# Designing a nanobody against RsfS

The site on RsfS, a bacterial ribosomal silencing factor, poses a problem of mixed chemistry. Aromatic rings and leucines lie among acidic side chains and loops with exposed backbone, so a binder has to cover nonpolar surface while accommodating polar groups. All structures and binding effects described here are computed, with none measured.

Target sequence: MNLTLRDTLAVIAEAVSDKKGTEPVFLDLRGVVDYLDVICITSGETSLQNRAVADRVVERLKNCDIIPLSLQGYEDGSWILLDYGAFVVHVMLPELRSFYRLEELWSEGRLITV

Starting nanobody (VHH): QVQLQESGGGLVQAGGSLRLSCKASGIIVSDNVMTWYRQAPGKERELVALIMTTGLPNTVDSVKGRFTISRDNVQNTVYLEMNNLKPEDTAVYYCNALDLDTGREYWGQGTQVTVSS

A model of the two together, with the target as the first chain:
Amino acid sequence: MNLTLRDTLAVIAEAVSDKKGTEPVFLDLRGVVDYLDVICITSGETSLQNRAVADRVVERLKNCDIIPLSLQGYEDGSWILLDYGAFVVHVMLPELRSFYRLEELWSEGRLITV
Amino acid sequence: QVQLQESGGGLVQAGGSLRLSCKASGIIVSDNVMTWYRQAPGKERELVALIMTTGLPNTVDSVKGRFTISRDNVQNTVYLEMNNLKPEDTAVYYCNALDLDTGREYWGQGTQVTVSS
Repeated sequence: MNLTLRDTLAVIAEAVSDKKGTEPVFLDLRGVVDYLDVICITSGETSLQNRAVADRVVERLKNCDIIPLSLQGYEDGSWILLDYGAFVVHVMLPELRSFYRLEELWSEGRLITV
Repeated sequence: QVQLQESGGGLVQAGGSLRLSCKASGIIVSDNVMTWYRQAPGKERELVALIMTTGLPNTVDSVKGRFTISRDNVQNTVYLEMNNLKPEDTAVYYCNALDLDTGREYWGQGTQVTVSS
């Protein structure tokens, strides 16, 4: 069964919410760049919470037969990157999110309401 | 031992172009979030561009359309192509690497870019 992109983002949003991830942002980059459809950015207040958010996202997408190409930063937990190819998920401590300004860097992306 | 060595800076007239290089040793550039920062005299160091471990590049709004970050994994080098340079781009440009798995951060020594009007 093939999920639409929007259904997939809804699964991610629910997983983030379930583990109390904060300030989720979904940026649609289709038509802006060729190599990536969506960036999701969210925060947890601790590395432990970031790992919990990441675990839930991976678990819920796996139930839909969607497996990440790579997962980085899990052990440190301050900035976890889930690379699914067509979309990526960033789970970041607020201070790193503010420092690296990912939302500003992709400000040309269209905000998706999920 | 980790080293990031920037090169390619110099003096250029407004409207000109430069290509900065950051050659890494002791780390693999594709395993790190690679970032270019700059610092003008009397100002705070500011982010200019980054390229994620996935290869996803981006730049801040003030240089968007003029600067491009890229990566050569074979040569273990990150580049910043700077076009249509303006006097306000004058700064020391620094290469930075962040290893997401360890949280460790590495800095280069910087390269001076001076844009004359």

Numbering runs sequentially along each chain and follows no antibody scheme. Each design is made from the template, the best design so far.

At the start, binder V33, M52, L98 and L100 gather around target W79. In CDR2, T53 hydrogen-bonds to target Q72, and N58 to the backbone of target L105. Framework Y37 and L47 rest against target F99 and L105, respectively.

## 1. L50F and D101I

With L50F and D101I, the binder's predicted hold on the target loosens greatly. In the template, L50 of CDR2 lies against target L105, and D101 of CDR3 hydrogen-bonds to the backbone of target G73. Phenylalanine may crowd the first contact and isoleucine cannot make the second, but the design has no reliable pose to confirm either explanation.

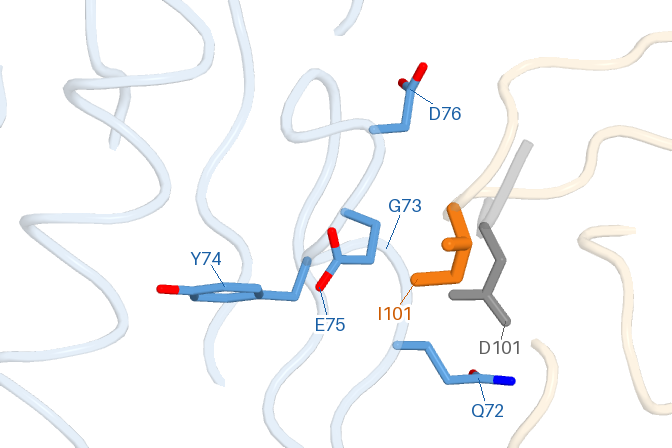
D101I laid onto the template's pose near target Q72, G73 and D76, with the old side chain gray, the new one orange and target residues blue. Only one of the repeated predictions is pictured each time, with dashes for its possible hydrogen bonds; the text goes by what most predictions agree on, which may be fewer bonds.

## 2. D31L and L100F

The predicted change in binding for D31L with L100F is a large decrease. Beforehand, D31 of CDR1 only grazes target Q72, while L100 of CDR3 sits against target W79. A rigid ring may fit poorly there, although the new pose is uncertain and D31L could also contribute.

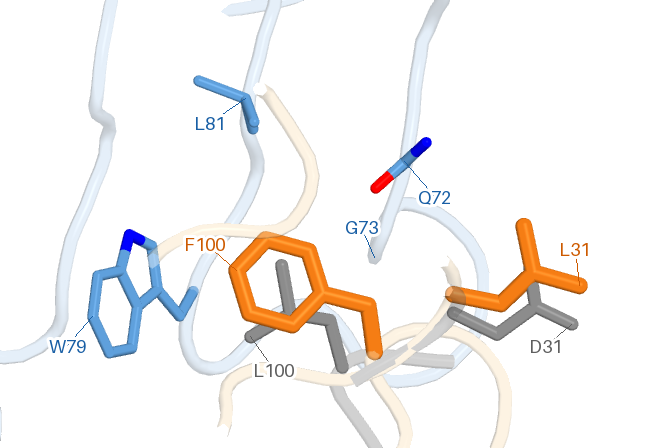
L100F and D31L, with target Q72, G73, W79 and L81.

## 3. M52S and N58E

Against the template, M52S with N58E is predicted to bind far more weakly. These CDR2 positions originally meet target W79 (M52) and target L105 and W106 (N58). Serine offers much less nonpolar surface, and glutamate brings charge toward an acidic stretch of the target. Either could hurt, but the new contacts cannot be established.

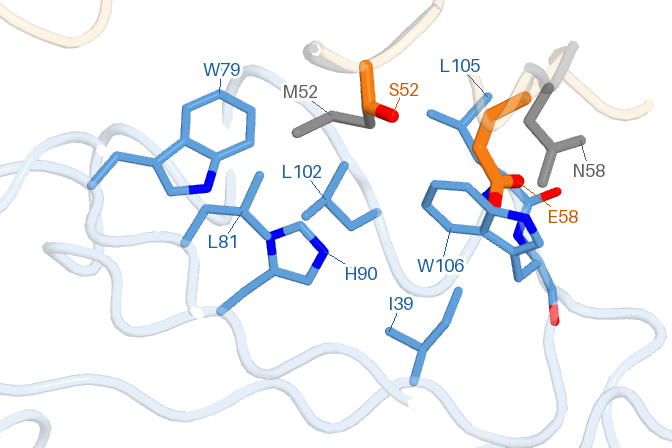
M52S and N58E laid onto the template's pose, with target W79, H90, L105 and W106.

## 4. L100T

L100T leaves the nanobody a much weaker binder in the prediction, without a dependable pose. As a lone mutation, it shows that this CDR3 position matters. Threonine is shorter and more polar than leucine and probably covers the indole ring of target W79 less well.

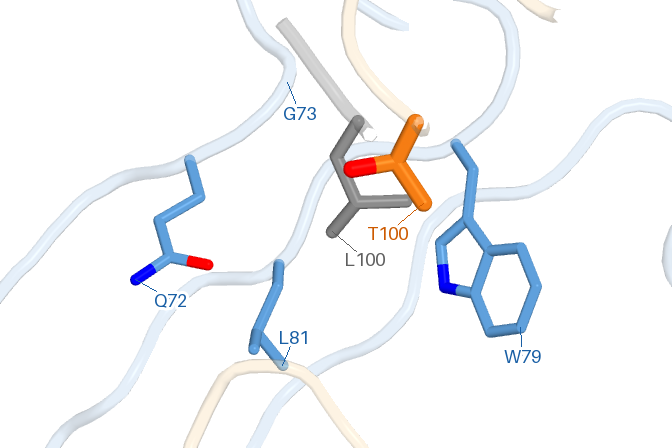
L100T beside target Q72, G73, W79 and L81.

## 5. D101L and G103K

Computed affinity following D101L and G103K turns out far lower. In the template's CDR3, D101 bonds to the backbone of target G73 and G103 skims target D76. The design cannot be placed with confidence. As in design 1, a nonpolar side chain at 101 gives up a hydrogen-bond acceptor, though neither design isolates that change.

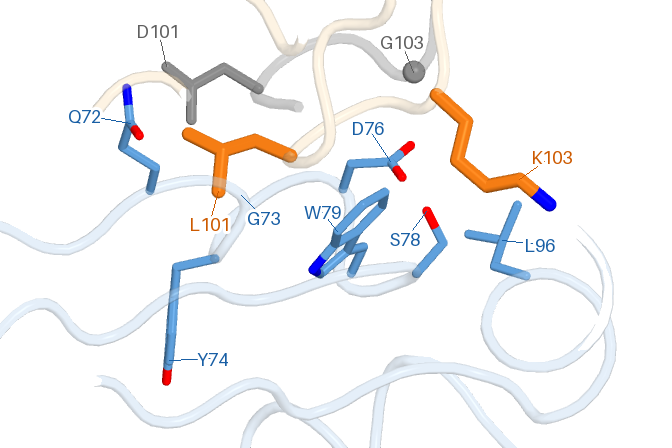
D101L and G103K laid onto the template's pose, with target G73, D76, S78 and L96.

## 6. V29S

The V29S design is judged worse than the template in predicted binding. Binder V29, in CDR1, has no consistent contact with the target, and the serine version has no trustworthy pose. The contacts do not explain this loss.

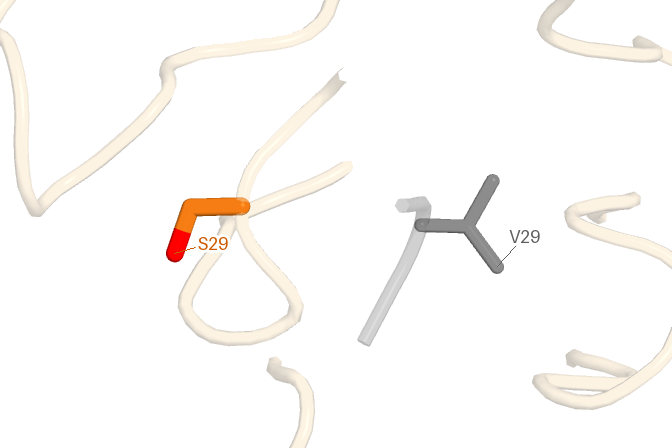
V29S laid onto the template's pose, with no target residue near enough to draw.

## 7. L56A and L100I

With L56A and L100I, the modelled hold on the target is about unchanged. In CDR2, alanine keeps the leucine's contact with target Y35 but loses target L36 and W106, while the backbone of binder P57 gains a hydrogen bond to Y35. Binder I100 still covers target W79 and also reaches Q72 and G73. An aliphatic side chain of leucine's size seems acceptable at 100, though gains and losses may cancel. Neither mutation is kept.

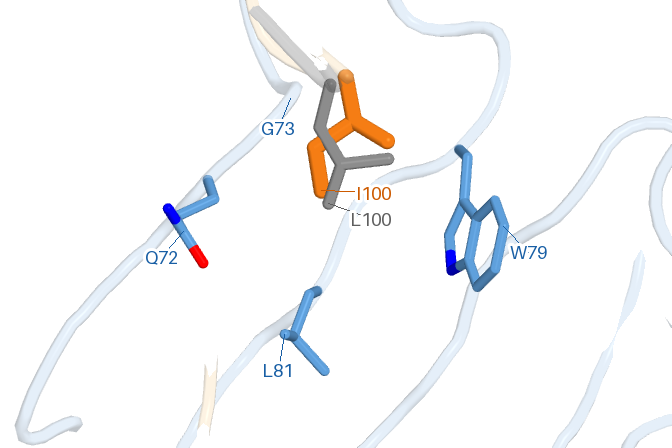
L100I beside target Q72, G73, W79 and L81.

## 8. T54S

For T54S, the predicted change in binding is essentially none. T54 of CDR2 only brushes target L81 and D83, and serine makes no lasting contact. The threonine methyl group appears to add little in this setting, and the starting design remains the template.

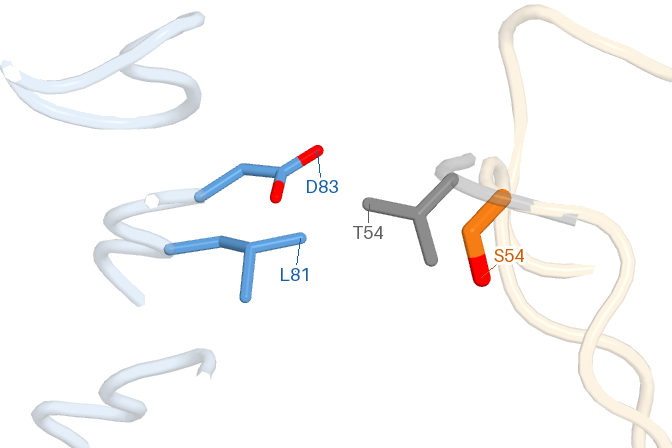
T54S near target L81 and D83.

## 9. L56Y and L98P

Compared with the template, L56Y with L98P is far weaker in computed binding. Binder L56 originally nestles against target Y35, L36 and W106, and L98 of CDR3 against target W79 and Y100. Tyrosine may be too bulky, or proline may distort CDR3. With no reliable pose, both remain conjecture.

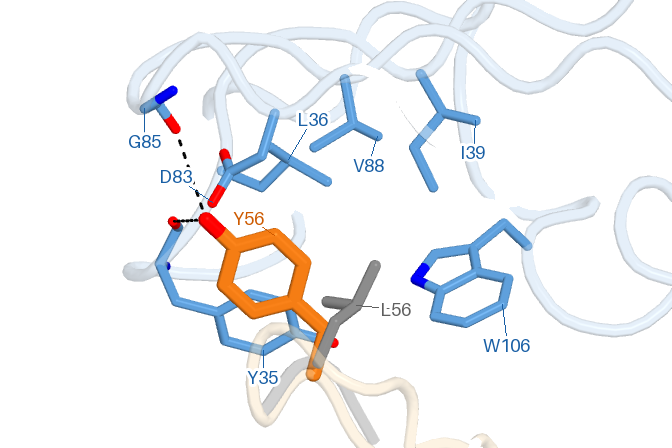
L56Y among target Y35, L36, V88 and W106.

## 10. L56S and D101E

L56S and D101E make the nanobody a stronger predicted binder, and this design becomes the template. Binder S56 retains only the contact with target Y35. Binder E101 preserves the hydrogen bond to the backbone of target G73 and adds packing against Q72. Glutamate's extra methylene plausibly extends its reach while keeping the carboxylate, but the gain belongs to the pair.

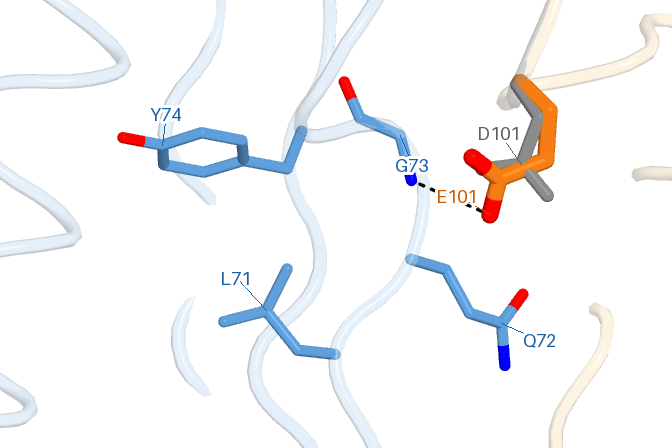
D101E beside target L71, Q72, G73 and Y74.

## 11. L100N

Predicted affinity after L100N is much lower, and the pose becomes uncertain. A polar amide replaces the leucine that lies against target W79. Together with L100T, this suggests that the ring needs a sizeable nonpolar partner at this position.

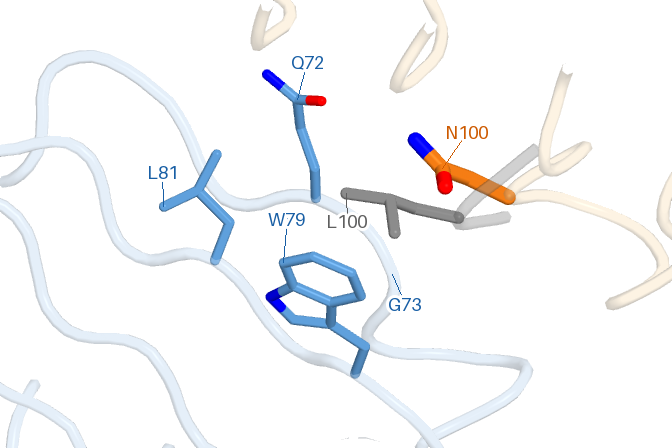
L100N laid onto the template's pose, with target Q72, G73, W79 and L81.

## 12. T53P and P57T

The design carrying T53P and P57T is assessed as far worse in predicted binding. Binder P53 still touches target Q72 but loses the hydrogen bond, while T57 keeps the backbone bond to target Y35 but loses the packing. Elsewhere, binder K64 loses its bond to the backbone of target L105, and binder E101 its contact with Q72. Moving a proline within CDR2 may reshape the loop enough to disturb these more distant contacts.

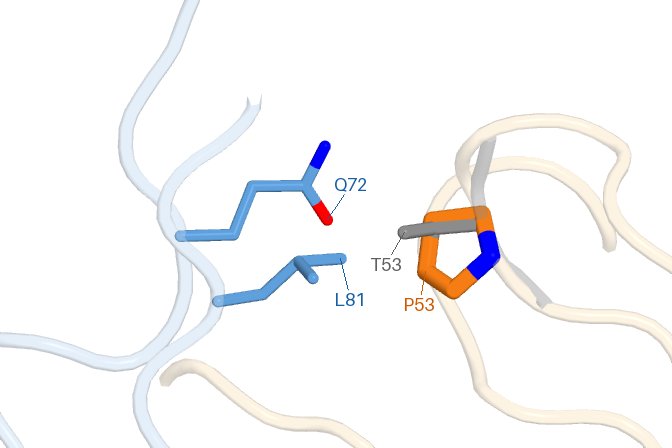
T53P near target Q72 and L81.

## 13. T53I and G103M

With T53I and G103M, the predicted hold tightens, and both mutations enter the template. Binder I53 stays against target Q72 without the hydrogen bond, so that bond appears dispensable. Where glycine hardly reaches target D76, M103 lies across D76, S78 and L96, although binder V33 loses contact with target W79. The added surface covered by methionine is a plausible source of the gain, but neither mutation is tested alone.

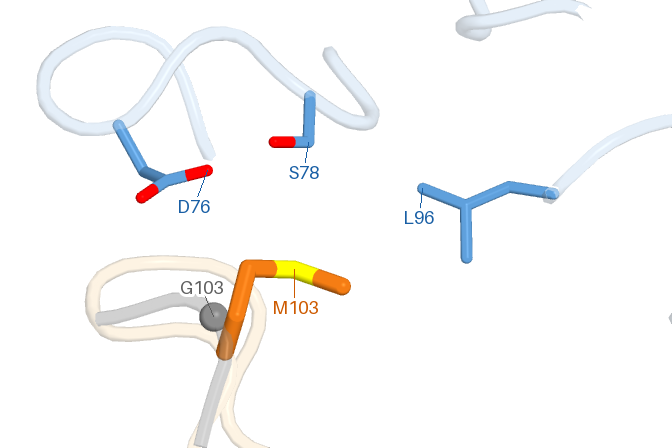
G103M with target D76, S78 and L96.

## 14. T54A and P57T

The computed effect of T54A with P57T is a large decrease in binding. In this template, binder T54 rests on target D83, whereas alanine only grazes D83 and V88. Binder T57 loses both the packing and the backbone hydrogen bond that proline makes with target Y35. Binder V33 regains target W79, evidently without compensating. Both designs containing P57T fare badly, which casts suspicion on that mutation without isolating it.

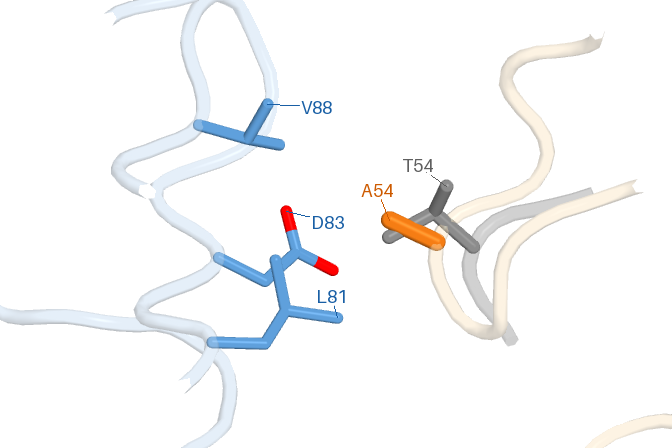
T54A near target L81, D83 and V88.

## 15. N58G

Relative to the template, N58G is predicted to bind far more strongly, and it is carried forward. Glycine gives up the asparagine's hydrogen bond to the backbone of target L105 and most of its contact with L105 and W106. In exchange, binder L50 reaches target Y100, and binder M52 and S56 both reach target W106. Removing the side chain, or freeing the backbone, probably lets CDR2 settle closer. A residue with good contacts of its own can still hold its neighbors away from the target.

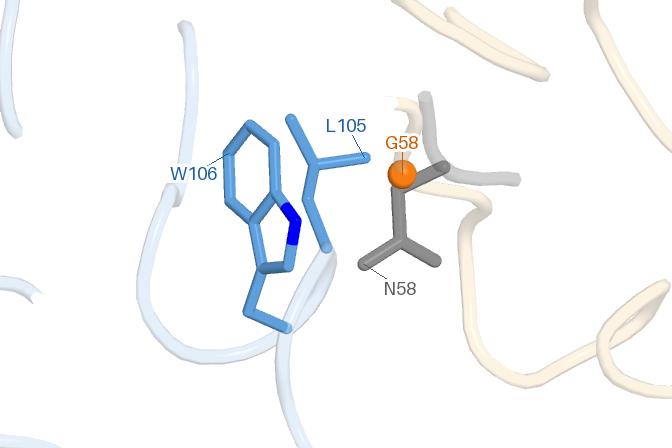
N58G beside target L105 and W106.

## 16. M52L and G58N

M52L and G58N leave a much weaker predicted binder. L52 keeps target W79 and W106 but loses the methionine's contact with H90. N58 recovers its old contacts, yet hydrogen bonds disappear between the backbone of binder P57, T59 and D61 and target W106, L105 and E104, respectively. Undoing N58G could explain the loss by itself, so the cost of M52L is unclear.

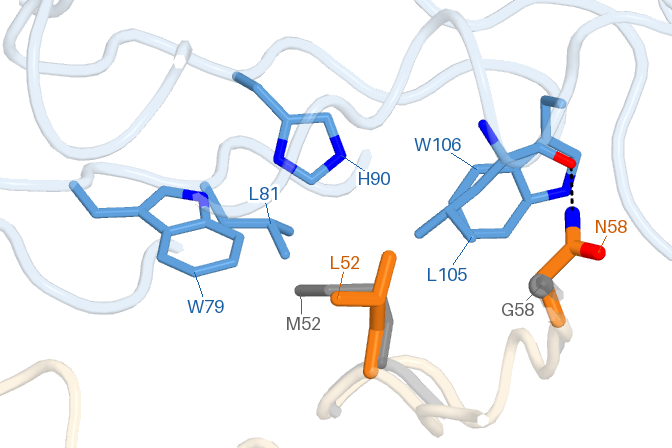
M52L and G58N with target W79, H90, L105 and W106.

## 17. S56P and G58D

Modelled affinity following S56P and G58D comes out far lower. Binder P56 trades target Y35 for target L29 and adds a backbone bond to W106. Binder D58 presses against target L105 and W106, bonding to the latter's backbone, and binder V33 and I53 gain target W79 and L81, respectively. However, binder P57 loses its packing with Y35 and its bond to W106, and binder T59 loses its backbone pairing with L105. A side chain at 58 may again obstruct close approach, although the new proline could share the blame.

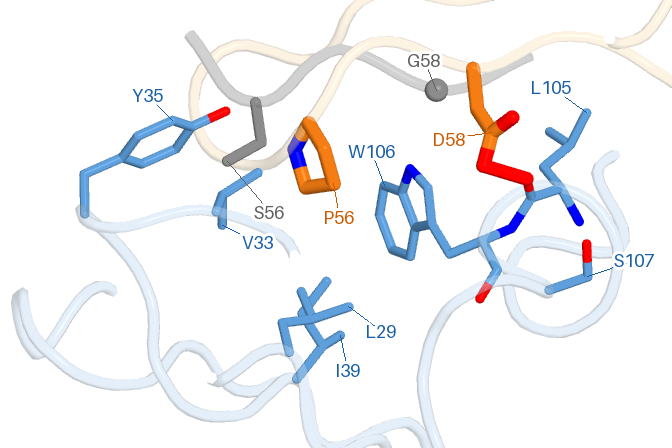
S56P and G58D with target L29, Y35, L105 and W106.

## 18. I53R

The I53R design is judged to bind worse in the prediction, so the template keeps I53. Both side chains lie against target Q72, and the contacts offer no clear explanation. Arginine may pay more to shed water and hold still, while gaining no salt bridge.

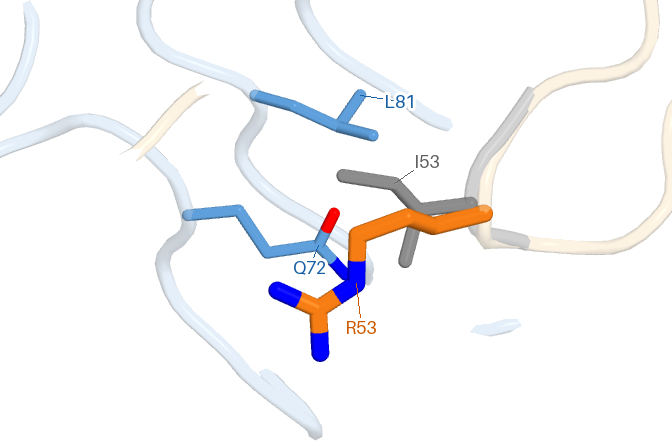
I53R near target Q72 and L81.

## What RsfS wants from a binder

The best overall is design 15, which carries T53I, L56S, N58G, D101E and G103M. It is predicted to bind far better than the starting nanobody, with a confidently modelled interface.

Final sequence: QVQLQESGGGLVQAGGSLRLSCKASGIIVSDNVMTWYRQAPGKERELVALIMITGSPGTVDSVKGRFTISRDNVQNTVYLEMNNLKPEDTAVYYCNALDLETMREYWGQGTQVTVSS

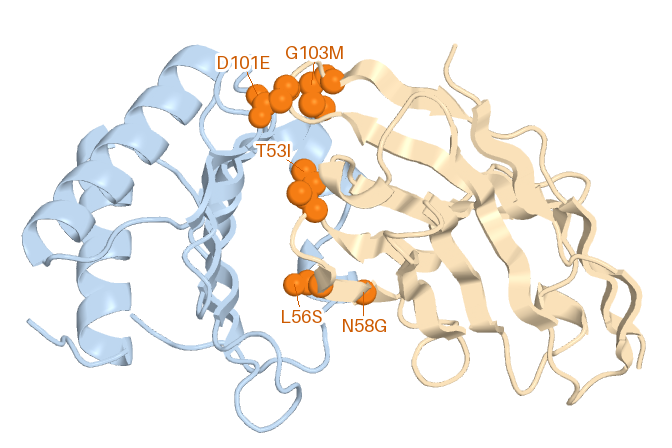
The whole final complex, with the target pale blue, the binder pale orange and side chains that differ from the start as orange spheres.

The predictions favor nonpolar cover for target W79, supplied by binder M52, L98 and L100. The evidence is firmest at 100, where leucine serves well and isoleucine appears tolerated. Nearby, they favor glutamate at 101 for the backbone of target G73, methionine at 103 across target D76, S78 and L96, and isoleucine at 53 against target Q72, though each arrives in a paired change.

Along target E104 to E108, they favor close backbone contact, with glycine at binder 58 the clearest single gain. Around it, a small S56 and P57 meet target Y35 and W106, and the backbones of binder T59 and D61 bond to target L105 and E104. Binder K64 adds a salt bridge to target E108, while binder Y37, L47 and L50 cover target F99, Y100 and L105.

The predictions argue against small polar residues at binder 100, arginine at 53, serine at 29 and a return to asparagine at 58. More tentatively, since these changes appear only in pairs, they disfavor acidic side chains at 58, nonpolar ones at 101, replacing P57 and adding prolines to the contact loops.